# Designing an antibody Fv against a bacterial VapC toxin

The target was a VapC family toxin from a bacterial type II toxin-antitoxin system: MRFLLDTHTLLWYDTAKALLSARVLALVRNRSHEVYVSSITAWELAIKWKLGRLPSARNLLEEYHSSLQVYGFLELPFSSVHALQASRYDQEHKDPFDRALAAQAQVEQLTLLSKDEVFDRFGVSRLW

The starting binder was an antibody Fv: VH: QVQLQQPGAELVKPGASVKLSCKASGYTYTFYSMNWVKQRPGQGLEWIGNIFTVINEINYNERFKSKATLTVDTSSSTAYMQLSSLTSDDSAVYYCARYNRALGGFYYWGQGTLVTVSA VL: EIVMTQAAPSVPVTPGESVSISCRSSKSLLDELGNLYLYWFLQRPGQSPQLLIYRASNRASGVPDRFSGSGSGTAFTLRISRVEAEDVGVYYCLQGLSIEYTFGAGTKLELK

HC and LC mark the antibody's heavy and light chains, and residues without either label belong to the toxin. Numbering runs sequentially along each chain.

The site was mostly helical. It offered hydrophobic surface at Leu11 and Trp12, and again at Trp49 beside Lys50, along with a polar stretch containing Arg58, Asn59, Glu62 and Glu63. All structures and effects on binding described here were computed by a prediction model, not measured at the bench.

Step 1. Changing LC Glu32 to Lys, in CDR-L1, brought a large predicted loss. The glutamate had rested against Leu54 and hydrogen-bonded to the side chain and backbone of Ser56. Lysine reversed the charge and could not accept hydrogen bonds, which may have been the trouble, but the new complex was too uncertain to interpret.

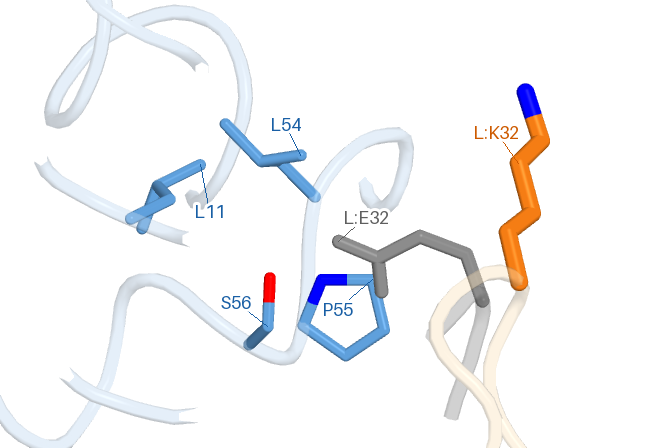
LC Glu32 to Lys, with the old side chain gray, the new one orange, and toxin residues Leu11, Leu54, Pro55 and Ser56 blue. Here and below, any dashes link polar atoms that lie close in one sampled model; the discussion ignores those that don't recur across predictions.

Step 2. LC Tyr101 to Glu, in CDR-L3, was predicted to improve binding and became the baseline, the design on which further mutations were made. The tyrosine had lain against Arg58 and hydrogen-bonded to it and to Glu62. Glutamate formed a salt bridge with Arg58 instead, and HC Tyr99 settled against the same arginine. The charge pairing apparently outweighed the loss of backbone hydrogen bonds elsewhere.

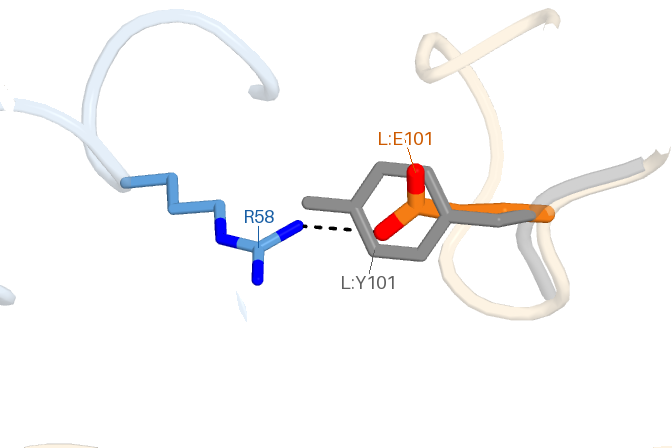
LC Tyr101 to Glu beside the toxin's Arg58, with the old binder superimposed on the new pose.

Step 3. HC Arg98 to Ile, in CDR-H3, came out far behind in the prediction. Neither residue held a steady contact with the toxin in this comparison, so direct contacts did not explain the result. The arginine had paired with Glu63 in the starting design, however, and its charge may have suited that acidic neighborhood.

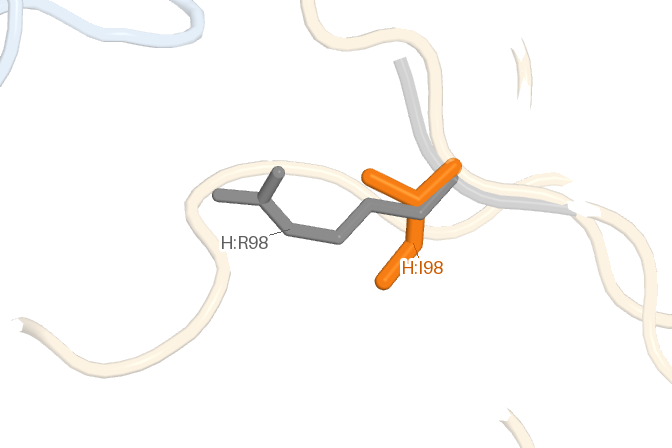
HC Arg98 to Ile, with the old binder overlaid on the new pose and no toxin residue near enough to draw.

Step 4. HC Asn50 to Gln, in CDR-H2, and LC Leu33 to Phe, in CDR-L1, together gave a predicted gain, and both entered the baseline. HC position 50 only grazed the toxin with either amide. The phenylalanine kept the leucine's contacts with Leu11, Trp12, Leu19 and Ser56, gave up Ala16, and reached His8 and Leu54. A broader ring plausibly covered this hydrophobic patch better, although neither mutation was tested alone.

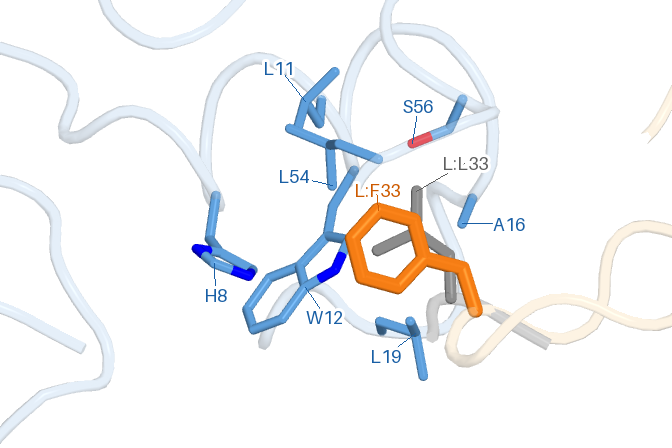
LC Leu33 to Phe among toxin residues His8, Leu11, Trp12, Ala16, Leu19, Leu54 and Ser56.

Step 5. LC Ile99 to Tyr, in CDR-L3, was predicted to impair binding severely. Isoleucine had touched both Trp49 and Lys50, whereas tyrosine kept only Trp49. The backbone hydrogen bond from HC Ile55 to Lys50 also disappeared, suggesting that the larger ring disturbed a spot where both antibody chains met the toxin.

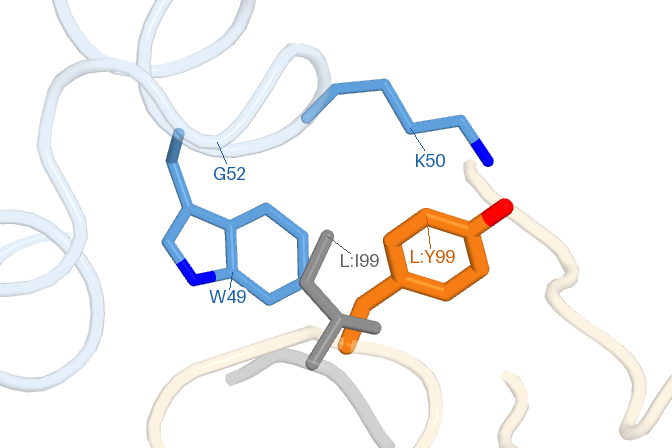
LC Ile99 to Tyr with the toxin's Trp49, Lys50 and Gly52.

Step 6. Combining HC Tyr32 to Arg, in CDR-H1, with LC Asn35 to Gly, in CDR-L1, produced a large predicted loss. The tyrosine had leaned on Glu62 and Glu63, while the asparagine had brushed Thr15 and Ser56. Arginine might have seemed a natural partner for two glutamates, but the mutant could not be placed reliably on the toxin, and the effects of the two mutations could not be separated.

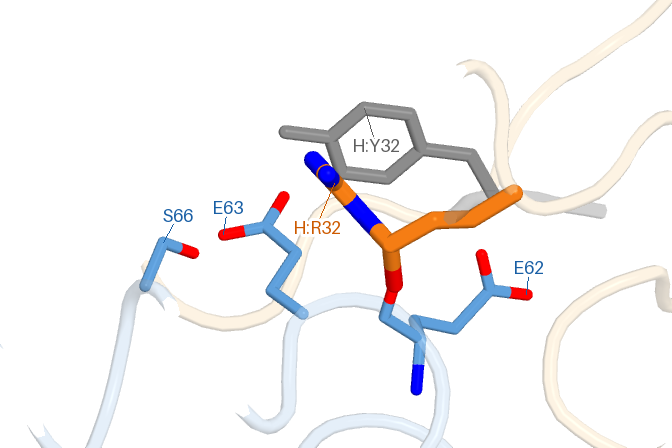
HC Tyr32 to Arg near the toxin's Glu62, Glu63 and Ser66.

Step 7. HC Phe31 to Trp, in CDR-H1, left predicted binding essentially unchanged, and the baseline stayed. Phenylalanine had contacted His65, while tryptophan found no lasting partner. That contact therefore seemed to contribute little.

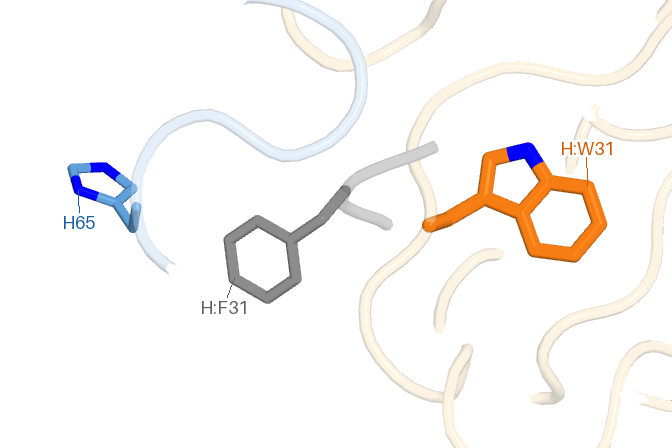
HC Phe31 to Trp beside the toxin's His65.

Step 8. With LC Asn35 to Ile, the design fell far behind in the prediction. Both side chains only skimmed Thr15 and Ser56, but elsewhere LC Phe33 lost Leu19, HC Tyr32 lost Glu62, and HC Arg98 lost its salt bridge to Glu63. Asparagine may have supported the shape of CDR-L1 in a way that a branched, nonpolar residue could not.

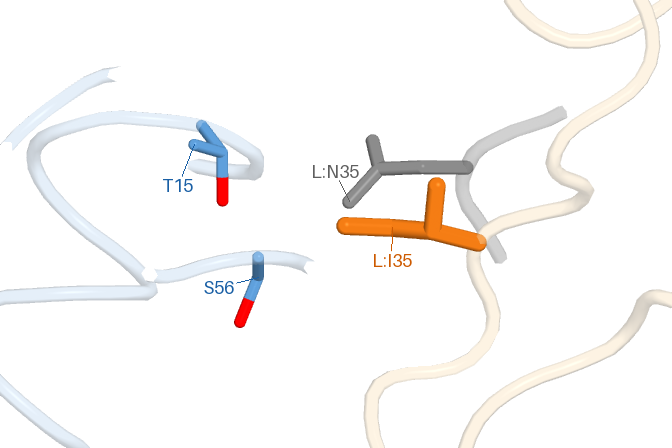
LC Asn35 to Ile near the toxin's Thr15 and Ser56.

Step 9. HC Thr53 to Pro, in CDR-H2, together with LC Asn35 to Ile, was predicted to diminish binding sharply. Neither residue at HC position 53 engaged the toxin, and LC Ile35 retained just a glancing contact with Thr15. The contacts explained little. Since the isoleucine had already fared badly alone, the proline's own effect remained unknown.

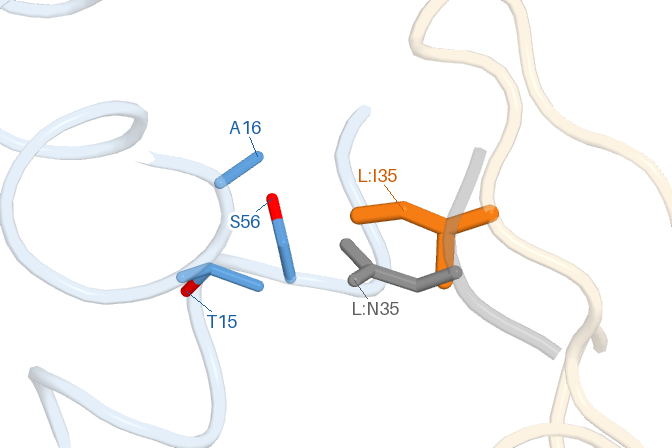
LC Asn35 to Ile with the toxin's Thr15, Ala16 and Ser56.

Step 10. Two CDR-L3 mutations, LC Leu97 to Ile and LC Ile99 to Tyr, led to a large predicted loss. LC position 97 stayed against Pro55. The tyrosine again held Trp49 without Lys50, and HC Ile55 lost both its packing and its hydrogen bond with that lysine. The resemblance to step 5 suggested that the tyrosine was enough to account for the result.

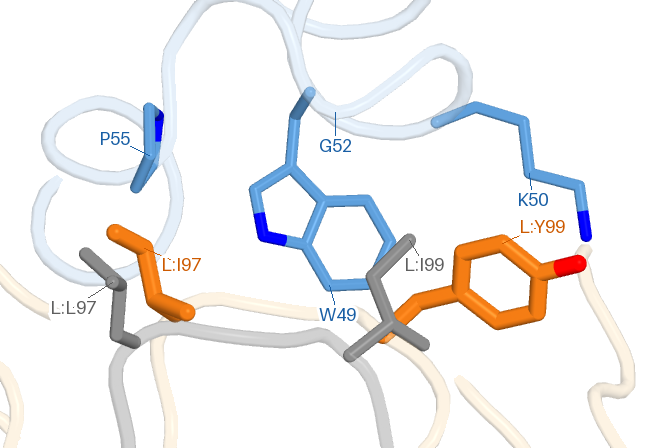
LC Leu97 to Ile and LC Ile99 to Tyr with the toxin's Trp49, Lys50, Gly52 and Pro55.

Step 11. HC Ala102 to Trp, in CDR-H3, came out ahead in the prediction and joined the baseline. Alanine had made no steady contact, whereas the indole ring spread over Glu63, Ser67 and Val70. Covering this surface probably more than repaid the losses elsewhere, which included the HC Arg98 salt bridge and a hydrogen bond from HC Arg101 to Tyr71.

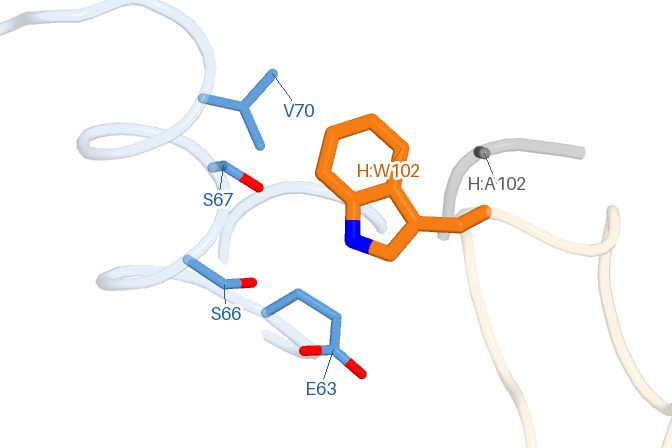
HC Ala102 to Trp with the toxin's Glu63, Ser66, Ser67 and Val70.

Step 12. LC Ile99 to Tyr, made on the new baseline, was predicted to impair binding greatly. This time tyrosine kept both of the isoleucine's partners, Trp49 and Lys50, yet HC Ile55 still let go of Lys50. That backbone hydrogen bond had vanished in steps 5 and 10 too, so the likelier cost of the tyrosine lay in its effect on a neighbor.

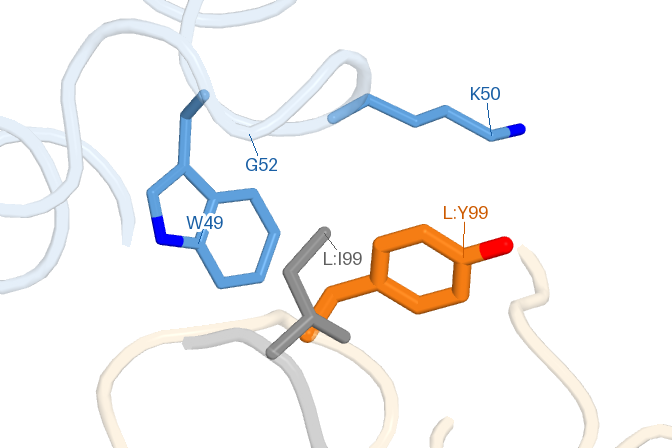
LC Ile99 to Tyr alongside toxin residues Trp49, Lys50 and Gly52.

Step 13. Reverting LC Glu101 to Tyr gave a predicted loss. The salt bridge with Arg58 gave way to a hydrogen bond and packing, and HC Tyr32 and HC Ser33 each lost a contact with Glu62. In agreement with step 2, Arg58 appeared to prefer a charged partner here.

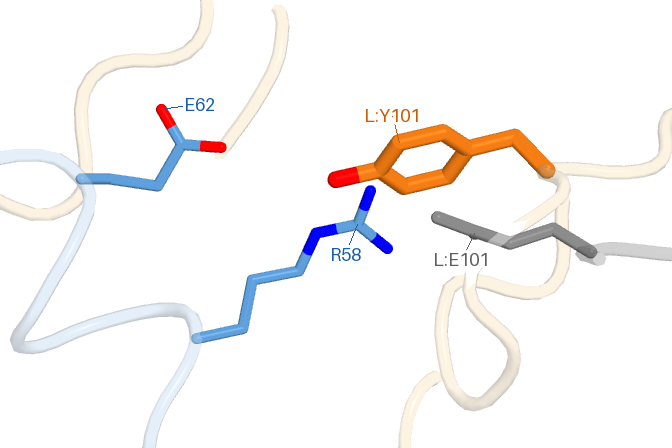
LC Glu101 to Tyr beside the toxin's Arg58 and Glu62.

Step 14. HC Gln50 to Trp put the design far behind in the prediction. Glutamine had scarcely reached Trp49 and Arg58, and tryptophan made fuller contact with Trp49. However, HC Tyr32, HC Ser33 and HC Phe52 all lost contacts with Glu62. The added bulk probably shifted the heavy chain away from that glutamate.

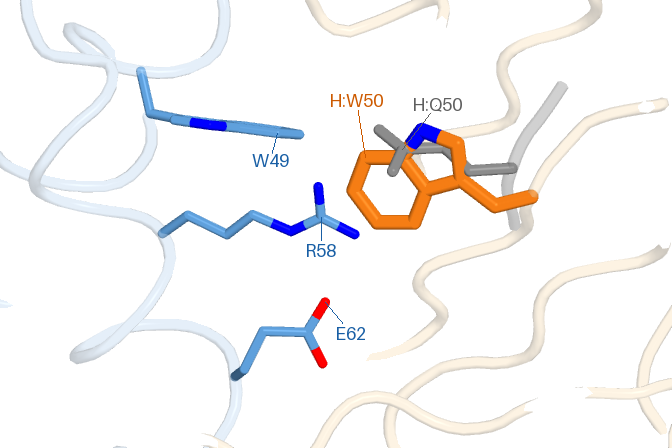
HC Gln50 to Trp with the toxin's Trp49, Arg58 and Glu62.

Step 15. HC Tyr99 to His, in CDR-H3, came out about level in the prediction and was not kept. Tyrosine had lain against Arg58 and Glu62 and hydrogen-bonded to Asn59, whereas histidine packed and hydrogen-bonded with Arg58 alone. The LC Glu101 salt bridge disappeared, but HC Glu57 paired with Lys50 and HC Arg98 with Glu63, so the changes may have canceled out.

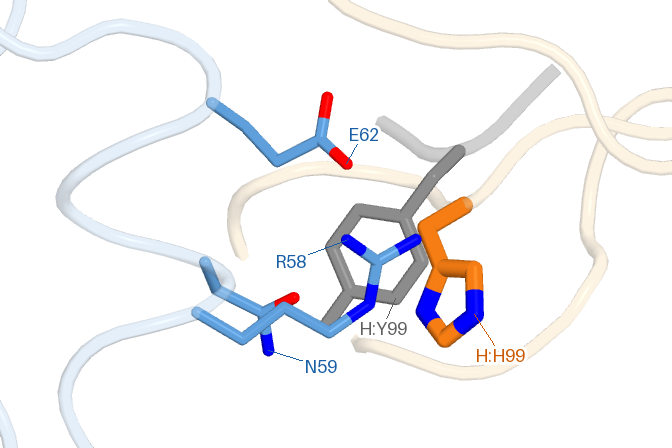
HC Tyr99 to His with the toxin's Arg58, Asn59 and Glu62.

Step 16. HC Phe106 to Gln, in CDR-H3, was predicted to diminish binding greatly. Phenylalanine had made only marginal contact with Arg58, and glutamate had no steady partner. Yet HC Ser33 and HC Ile55 lost their backbone hydrogen bonds to Glu62 and Lys50, respectively. The ring may have braced the binding loops from within the antibody.

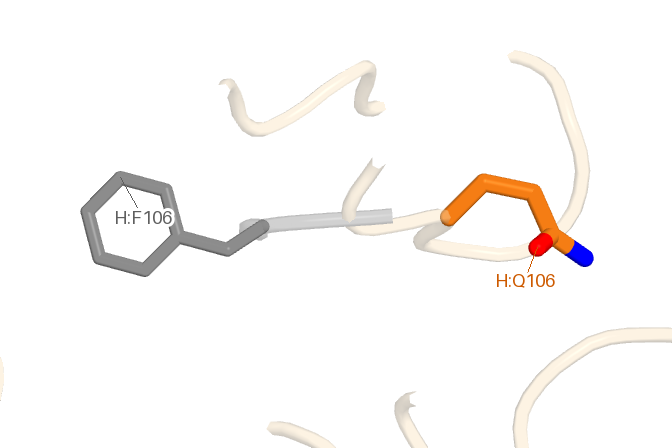
HC Phe106 to Gln, with the old binder overlaid on the new pose and no toxin residue close enough to show.

The best design was the one from step 11, carrying HC Asn50 to Gln, HC Ala102 to Trp, LC Leu33 to Phe and LC Tyr101 to Glu. It came out far ahead of the starting antibody in the prediction, with a confidently modelled interface.

Its sequence was: VH: QVQLQQPGAELVKPGASVKLSCKASGYTYTFYSMNWVKQRPGQGLEWIGQIFTVINEINYNERFKSKATLTVDTSSSTAYMQLSSLTSDDSAVYYCARYNRWLGGFYYWGQGTLVTVSA VL: EIVMTQAAPSVPVTPGESVSISCRSSKSLLDEFGNLYLYWFLQRPGQSPQLLIYRASNRASGVPDRFSGSGSGTAFTLRISRVEAEDVGVYYCLQGLSIEETFGAGTKLELK

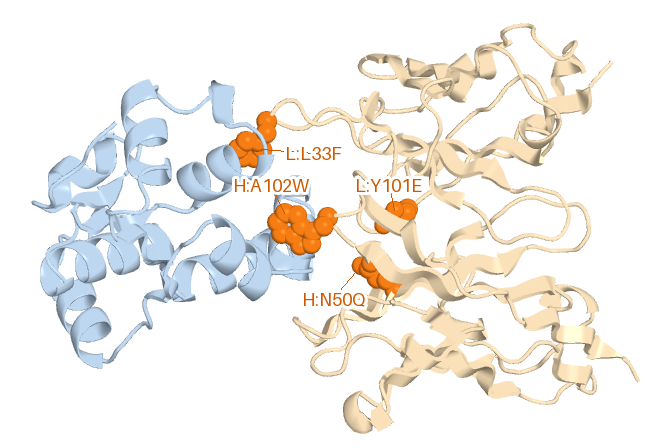
The whole final complex, with the toxin pale blue, the antibody pale orange, and side chains that differ from the start as orange spheres.

So what did this toxin want from a binder? The predictions favored an acidic side chain at LC position 101 facing Arg58, and a large aromatic at HC position 102 over Glu63, Ser67 and Val70. They also favored phenylalanine at LC position 33 against His8, Leu11 and Trp12, though it was only assessed together with HC Gln50. Around Trp49 and Lys50, they preferred the compact, aliphatic LC Ile99, with HC Ile55 keeping its backbone hydrogen bond. Glu62 was held by HC Tyr32, HC Ser33, HC Phe52 and HC Tyr99, the last of which could be histidine at no clear predicted cost.

The predictions argued against lysine at LC position 32, tyrosine at LC position 99 and tryptophan at HC position 50. They also favored keeping LC Asn35, HC Arg98 and HC Phe106, whose replacements brought large predicted losses even though these residues had little steady contact with the toxin.